Q: A tryptophan sits in a loop at this site, with helices nearby. The target is a PucR C-terminal helix-turn-helix domain-containing protein from Bacillaceae: MMLSKLQQKYPESKLYKVPPSELIPDHLLLANETNEEFLSIPKQNLSNGEMELLLTLFSEAVPSGNIQNKTEESKNWHEYLYEGDSLKFRVSPKDMYRIIQFSIEEKVETDLLTEALRSIFAEQAVIVFNSPASGAIVEKKTEWTLPEEELLSAAAVIEGDFYVSPRFFIGRFYSIDDSFLSFFEEERNLFSFAEKNISKGRVFTFPSTFPPFALHHVPKQTKTRMFADIKGVFAEDEELKKTIETYLENQSNTSQTAKALFMHRNSVQYRIDKFIEKIGIDIKTFQGALTVYLACLETEEDNNNMGD

The starting design is a 68-residue minibinder: MRLAFLITLAVVEKLKGGKRERFLAELMRIAEEYMRLYAEARSPEERERVVREYRQRMYELRFKIRKA

Modelled complex:
């Protein structure tokens, strides 16, 4: 159910894409089923019957209740990214920005999380919270830009030192123009997908999330039928499964696969040839490798869903 | 200050040989300098400034390591 359509009935209401930081006095705050939309409605504009109906159809939400966005700059970015407002300061049209989204499932004090994030990112990066444990890092593109590998290393340090497991999505660089928020919304969808469906990993990107995301949207029966023989071979021979997965991860390179598995190159080649003969898909080719890789991703997804 | 040190140390420890030793020495010099400045700070505002500058120096060191 879309709260944005309900907003049309209540002209003094305000729509949010995340819980607002505070409740407007004498307002009712509603959330849709997915917690993707929030609507704040003046109670004076609601009859008792209307209020009862709305609370039956929607959840009453609480504000995030925090003060994490303490600087004017972070408040302005929050308003732009999450509250449907225009950006309140000028940005050069030549400047490129990316959003690094973050979230943490564990309970952690906001000050501790802020300290951790400040220890990773440059001082000029803007930390924008949308809840006590999630938000965005706004980075302007410079020669100083943080590489993915360092974020991975930093996340591991945080996990080991604080016993929390922050997860990140590294957005791509875009100009601040009419399309920027549309790109950000798609990146939010990818991060949300990754958090729900990719059980391993601390740092996600468009390339790391888009293949499983695309596969998720292929009809279930198509995947079940067309991958059945591949899954059957892997279920019968775990060593072959590991060999094929490693081969695909190493760009279909036999020598690198042999090194990774501590095996002789000839043994790896035999297993690759055996698989090609049995399945009839040539994984030495890019299209064959990609197809079998998707079957591997689907096998891992089925295992996660079969956790009864 | 501890977390910025550990993050930067993790980057230094991936290096080998003389590079590792050189950047480890620089890391330790920065840490010692800022621990002294932190201990000498006379107000919460001065402590906050010291910590902010320390984190920026660690970020710059990690960038310098990337260029080396």
């Amino acid at each position: 159910m879309m709260l944005s359509k309900l907003q049309q009935k209540y002209p003094e209401s305000k729509l949010y894409k995340v819980p607002p930081s505070e409740l407007i006095p004498d307002h009712l705050l509603l959330a849709n089923e997915t917690n993707e939309e929030f609507l704040s409605i003046p109670k004076q504009n609601l009859s008792n019957g209307e209020m009862e109906l709305l609370l039956t159809l929607f959840s009453e939400a609480v504000p995030s209740g925090n003060i994490q966005n303490k600087t004017e700059e972070s408040k302005n970015w929050h308003e732009y990214l999450y509250e449907g407002d225009s950006l309140k300061f000028r940005v050069s049209p030549k400047d490129m920005y990316r959003i690094i989204q973050f979230s943490i499932e564990e309970k952690v004090e906001t000050d501790l999380l802020t300290e951790a994030l400040r220890s990773i990112f440059a001082e000029q990066a803007v930390i924008v919270f949308n809840s006590p444990a999630s938000g965005a890092i706004v980075e302007k593109k410079t020669e100083w830009t943080l590489p993915e590998e360092e974020l991975l290393s930093a996340a591991a340090v945080i996990e080991g030192d604080f016993y929390v497991s922050p997860r990140f999505f590294i957005g791509r660089f875009y100009s601040i123009d009419d399309s920027f928020l549309s790109f950000f919304e798609e990146e939010r969808n990818l991060f949300s997908f990754a958090e729900k469906n990719i059980s391993k990993g601390r740092v996600f990107t468009f390339p790391s999330t888009f293949p499983p995301f695309a596969l998720h949207h292929v009809p279930k029966q198509t995947k079940t039928r067309m991958f059945a023989d591949i899954k059957g071979v892997f279920a019968e021979d775990e060593e072959l499964k590991k060999t094929i997965e490693t081969y695909l991860e190493n760009q279909s390179n036999t020598s690198q696969t042999a090194k990774a598995l501590f095996m002789h190159r000839n043994s790896v080649q035999y297993r690759i040839d055996k698989f090609i003969e049995k399945i009839g898909i040539d994984i030495k080719t890019f299209q064959g490798a990609l197809t079998v890789y998707l079957a591997c991703l689907e096998t891992e997804e089925d295992n996660n869903n079969m956790g009864d | 200050m501890r977390l910025a040190f550990l993050i930067t140390l993790a980057v230094v420890e991936k290096l080998k040989g003389g590079k590792r030793e050189r950047f480890l020495a620089e890391l330790m010099r920065i840490a010692e300098e800022y621990m002294r400045l932190y201990a000498e700070a006379r107000s919460p505002e001065e402590r906050e400034r010291v910590v902010r500058e320390y984190r920026q120096r660690m970020y710059e060191l990690r960038f310098k390591i990337r260029k080396a």

How do they meet?

A: The binder's third helix lies against that tryptophan, Trp144, while its first helix covers Ala116, Ile120, Val157 and Phe162. Residues numbered above 100 are the target's. All structures and binding effects here are a model's presumably reasonable guesses, not measurements.

Q: What happens with Leu6 to Ile and Tyr59 to Phe?

A: The predicted effect is negative. In the first helix, Ile6 sits closer to Val157 and Asp161. In the third, Phe59 keeps the ring contacts but lacks the hydroxyl that bonds to Trp144's backbone, which may explain the loss.

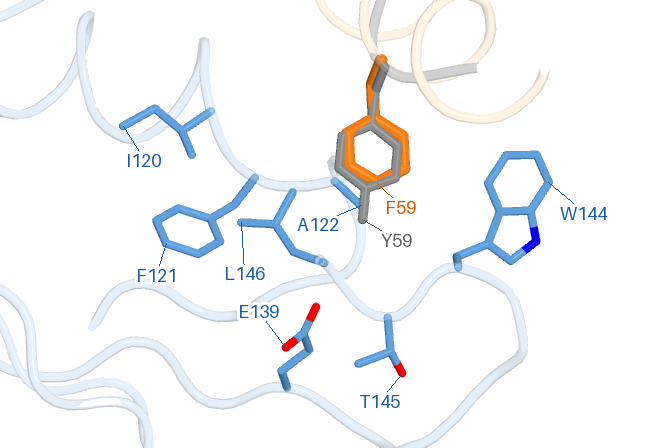
Tyr59 to Phe near Phe121, Ala122 and Trp144, with the old side chain gray, the new one orange and target residues blue. These views use one predicted model apiece and draw its polar contacts as dashes; the text follows the consensus of the predictions, so the two can differ.

Q: And Ala4 to Asp with Arg52 to Lys?

A: This candidate is inferior by the score. Asp4 gains a hydrogen bond to Ser119, and Lys52 preserves the salt bridge with Glu123. However, Ile7 and Arg62 both lose hold of Ile120, possibly outweighing the gain.

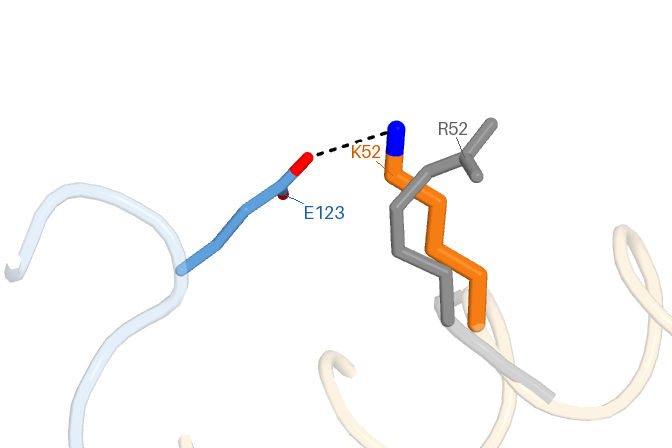
Arg52 to Lys beside Glu123.

Q: What about Arg52 to Met and Glu60 to Lys?

A: Predicted binding is about unchanged, so the starting design stays. Met52 touches Glu123 without the salt bridge, suggesting that bridge is dispensable, and Lys60 rests against Trp144 as glutamate does.

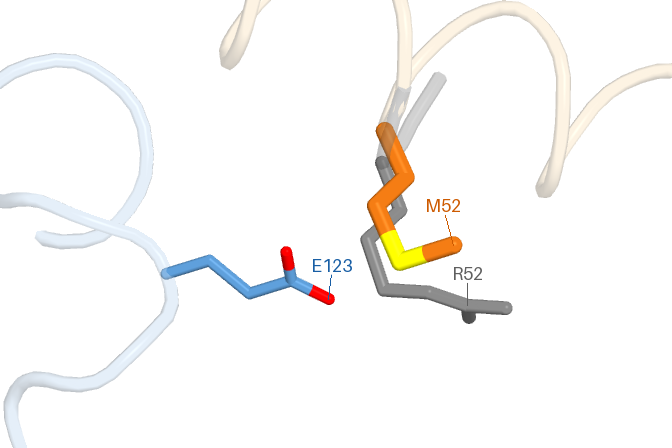
Arg52 to Met beside Glu123.

Q: How do Arg62 to Leu and Phe63 to Ile fare?

A: They are predicted to weaken binding greatly, and the model cannot place the binder reliably. Leucine cannot reproduce Arg62's hydrogen bonds to the backbone of Ser119 and Ile120, and isoleucine removes a ring from beside Trp144. Either could be responsible.

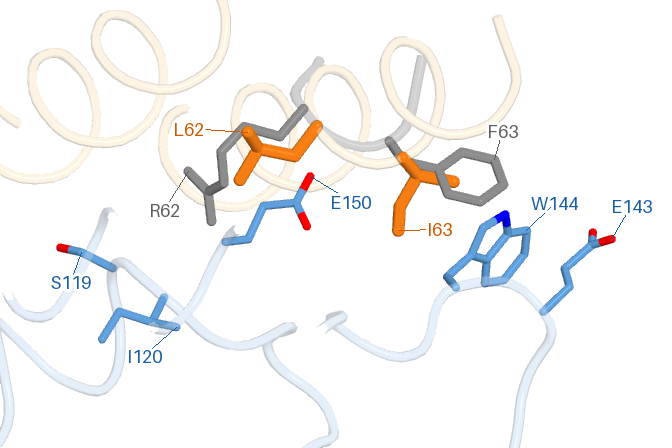
Arg62 to Leu and Phe63 to Ile, with Ser119, Ile120, Trp144 and Glu150.

Q: What of Leu3 to Ile with Glu60 to Trp?

A: The pair is computed to be favorable, giving the best design so far. Ile3 keeps leucine's contacts with Ala116 and Phe162 and adds Glu115 and Ser119. Trp60 sets an aromatic ring against Trp144 in place of an acid. Better packing at either spot could account for it.

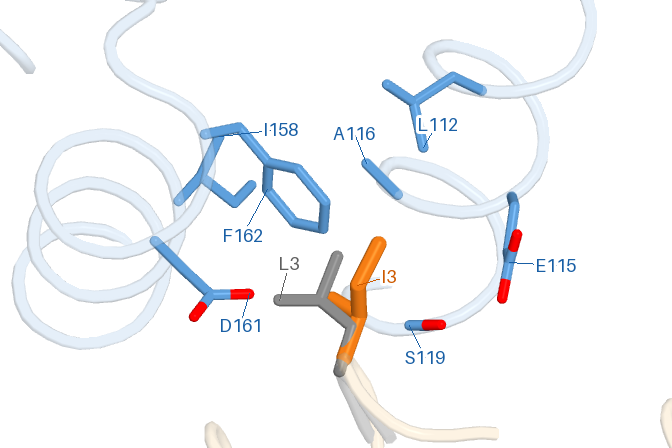
Leu3 to Ile among Glu115, Ala116, Ser119 and Phe162.

Q: Building on that, what about Met1 to Ile and Arg62 to Glu?

A: The predicted effect is strongly negative, with no dependable structure. Met1 bonds to Glu115 only through its backbone, so suspicion falls on Glu62, which would forfeit arginine's hydrogen bonds and face the like-charged Glu150.

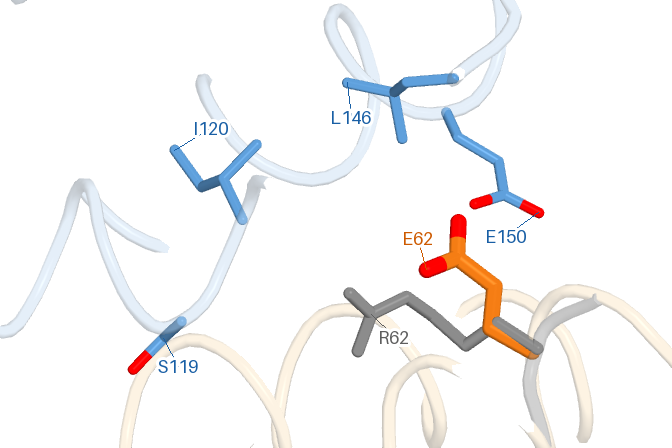
Arg62 to Glu, laid onto the earlier design's pose, near Ser119, Ile120 and Glu150.

Q: And Ile7 to Val with Tyr59 to Thr?

A: This candidate is predicted to bind much more weakly. Val7 no longer reaches Ser119 or Ile120. Thr59 loses Phe121 and tyrosine's hydrogen bonds to the backbone of Trp144 and Leu146. Both side chains may simply be too short.

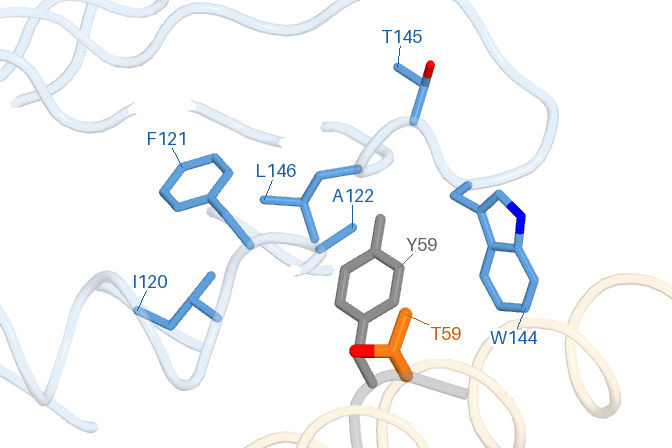
Tyr59 to Thr near Phe121, Ala122, Trp144 and Leu146.

Q: What do Arg2 to Phe and Leu6 to Arg do?

A: They are predicted to strengthen binding, and both join the best design so far. Phe2 gives up the salt bridge with Asp161 and only grazes the target. Arg6 takes over that bridge while retaining contact with Val157, so position 6 may be the better home for the charge.

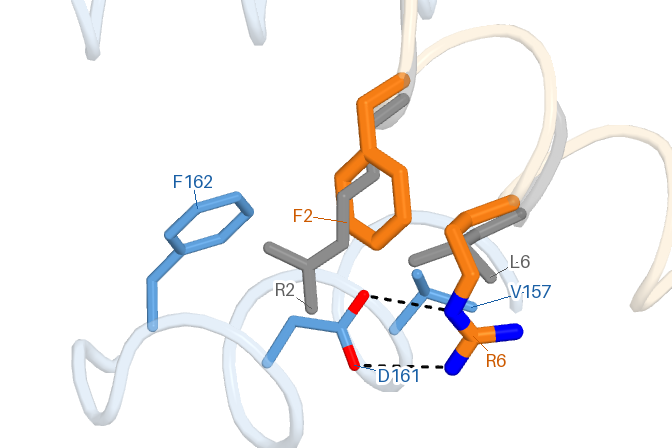
Leu6 to Arg and Arg2 to Phe, with Val157, Asp161 and Phe162.

Q: From there, how about Arg6 to Leu and Arg52 to Lys?

A: That is computed to be unfavorable. Leu6 touches Asp161 and Phe162, and Lys52 still meets Glu123, but neither keeps its predecessor's salt bridge. Since Arg55 now pairs with Glu123, the missing bridge to Asp161 seems the likelier cost.

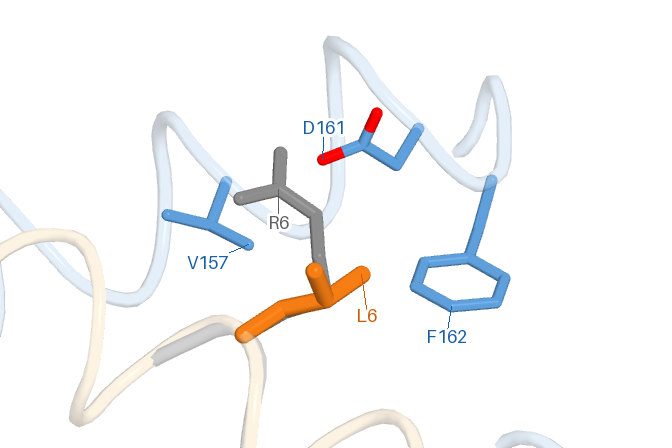
Arg6 to Leu near Val157, Asp161 and Phe162.

Q: And Arg6 to Glu with Arg66 to Pro?

A: It is far inferior by the score, and its placement is uncertain. Glu6 would probably repel Asp161. Proline may disturb the third helix, and it cannot supply Arg66's salt bridge with Glu150 or hydrogen bond to Trp144's backbone.

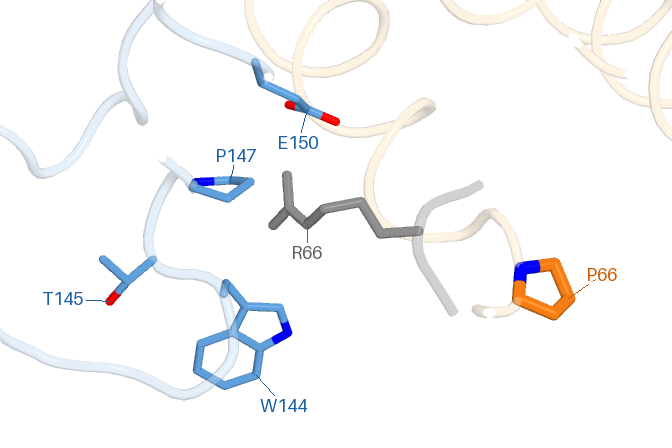
Arg66 to Pro, laid onto the earlier design's pose, near Trp144, Pro147 and Glu150.

Q: What follows from Ile7 to Trp and Arg52 to Glu?

A: Binding is predicted to weaken sharply, and no trustworthy complex emerges. Tryptophan may be too bulky for isoleucine's space among Ser119, Ile120 and Ala154, while Glu52 would confront Glu123 with another negative charge.

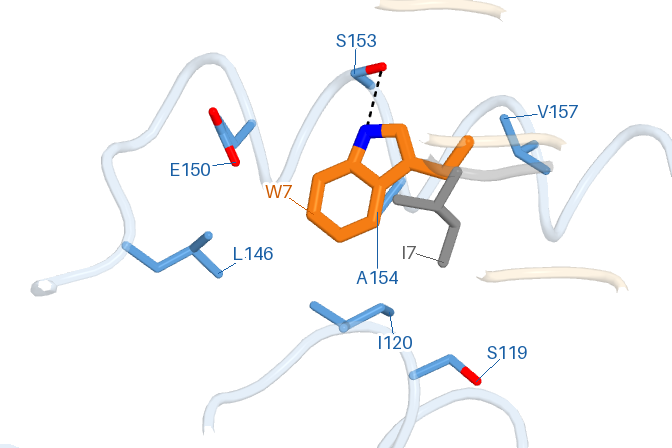
Ile7 to Trp among Ser119, Ile120, Ala154 and Val157.

Q: What about Arg6 to His and Arg66 to Asp?

A: They are computed to be very unfavorable. His6 touches Phe162 instead of Val157 and Asp161, and Asp66 retains only Pro147. Losing the salt bridges to both Asp161 and Glu150 is a plausible cause.

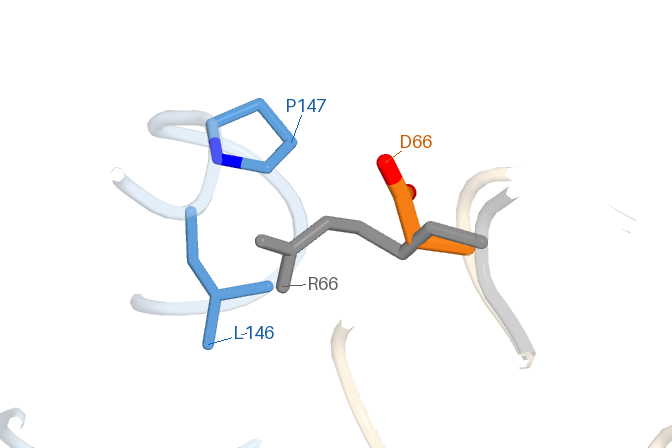
Arg66 to Asp near Leu146 and Pro147, with the old binder laid onto the new pose.

Q: How does Ile7 to Phe with Arg55 to Thr do?

A: The predicted effect is large and negative. Phe7 leaves Ser119 and reaches Glu150 and Ser153. The short Thr55 loses the salt bridge with Glu115 and hardly meets Arg118 or Ser119. Together they may leave that target helix poorly gripped.

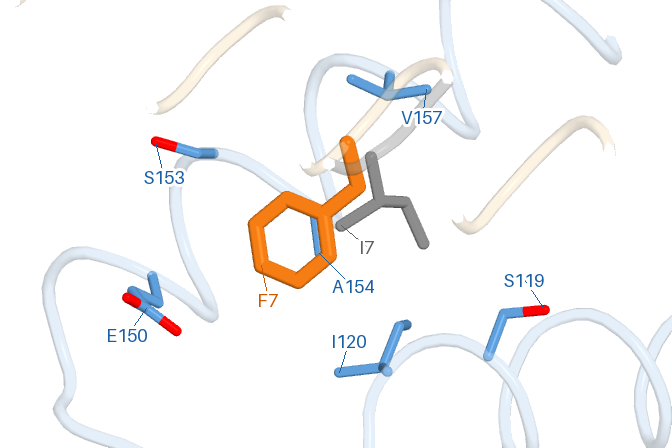
Ile7 to Phe among Ile120, Glu150, Ser153 and Ala154.

Q: And Ile3 to Val with Arg62 to Tyr?

A: This candidate is predicted to bind far more weakly, with no reliable arrangement to inspect. Valine offers less surface to the patch around Ala116 and Phe162, and tyrosine probably cannot match Arg62's combination of backbone hydrogen bonds and charge pairing with Glu150.

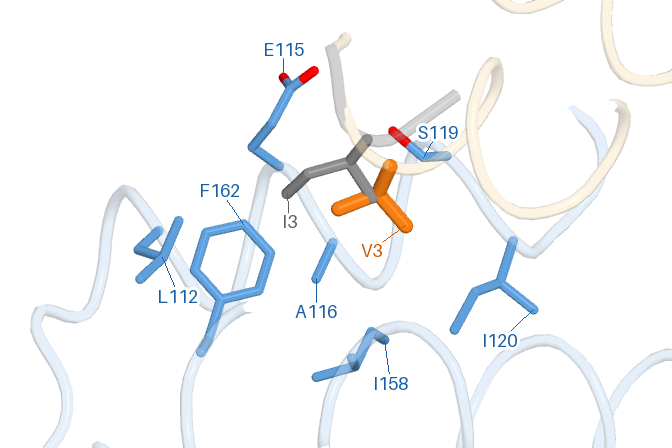
Ile3 to Val, laid onto the earlier design's pose, near Glu115, Ala116, Ser119 and Phe162.

Q: What about Ile3 to Leu and Arg6 to Leu?

A: Restoring these starting residues is computed to be strongly unfavorable. Leu3 loses Glu115 and Ser119, while Leu6 merely brushes Val157 and Asp161, without a salt bridge. Phe2 and Trp60 remain, so they appear unable to sustain the earlier gains by themselves.

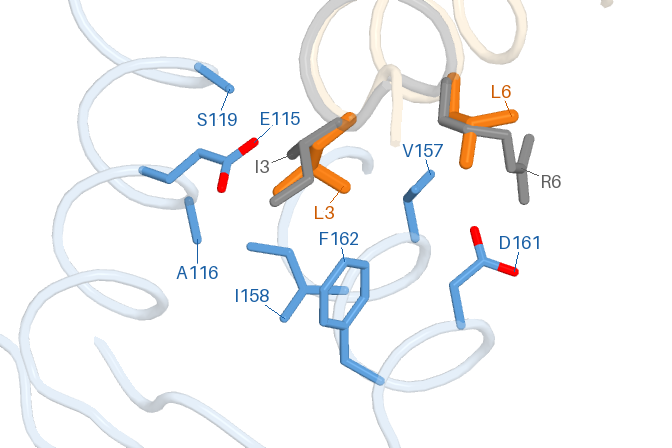
Ile3 to Leu and Arg6 to Leu, with Glu115, Ser119, Val157 and Asp161.

Q: What comes of Arg52 to His with Phe63 to Ile?

A: It is inferior by the score. His52 trades the salt bridge with Glu123 for a hydrogen bond. Ile63 still touches Trp144, but Tyr59 loses its bond to Leu146's backbone, hinting at a poorer fit along the loop.

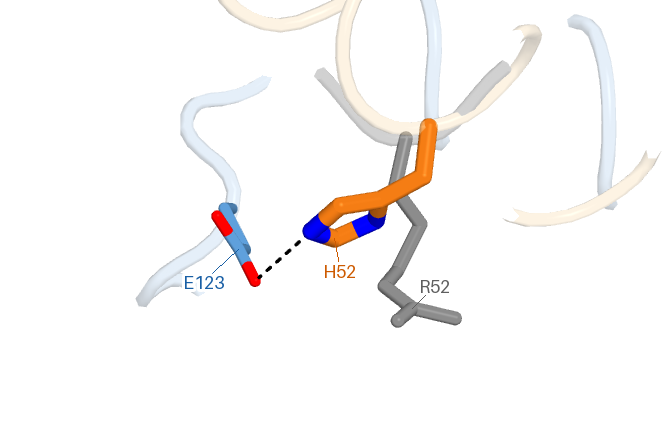
Arg52 to His beside Glu123.

Q: And Ala4 to Ser with Phe63 to Ile?

A: These substitutions are predicted to weaken binding greatly. Ser4 hydrogen-bonds to Ser119, which alanine scarcely reaches, and Ile63 stays against Trp144. Yet Tyr59 loses its bond to Leu146's backbone, and Arg66 its bond to Trp144's. Phe63's ring may help seat the helix on this loop, though no candidate changes it alone.

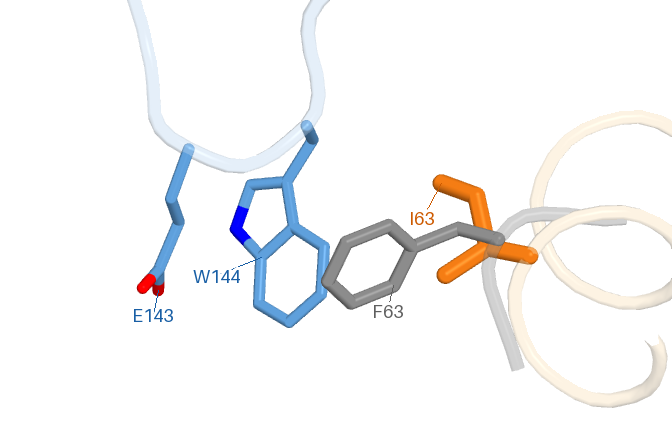
Phe63 to Ile beside Glu143 and Trp144.

Q: Which design is best overall?

A: The one carrying Arg2 to Phe, Leu3 to Ile, Leu6 to Arg and Glu60 to Trp. It has a confidently modelled interface and is predicted to bind more tightly than the start: MFIAFRITLAVVEKLKGGKRERFLAELMRIAEEYMRLYAEARSPEERERVVREYRQRMYWLRFKIRKA

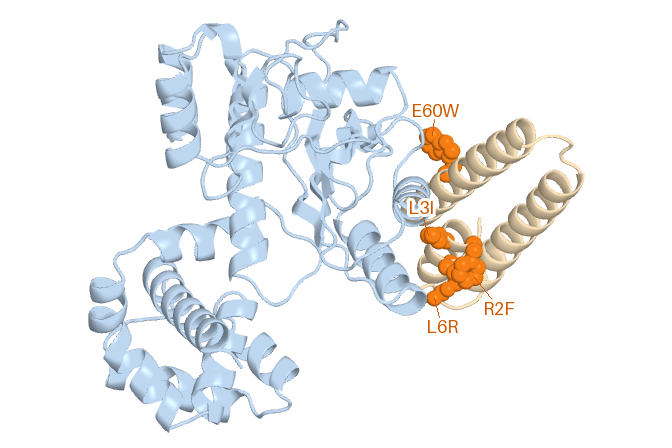
The whole final complex, with the target pale blue, the binder pale orange and side chains that differ from the start as orange spheres.

Q: What does this target want from a binder?

A: Because the substitutions come in pairs, each position's role is an inference. On the first helix, the predictions favor isoleucine at 3 and 7, fitted against the target's helices, and arginine at 6 to pair with Asp161.

On the third helix, they favor arginines at 55, 62 and 66, which meet Glu115 or Glu150, with the latter two also bonding to the target's backbone. Around the Trp144 loop they favor aromatics: tyrosine at 59 for its ring and hydroxyl, phenylalanine at 63 and possibly tryptophan at 60. Position 52 seems able to do without its charge.

They disfavor acids facing the target's acids, smaller or bulkier residues at 7, and replacing Arg62 or Arg66. An added hydrogen bond from position 4 brings no evident benefit.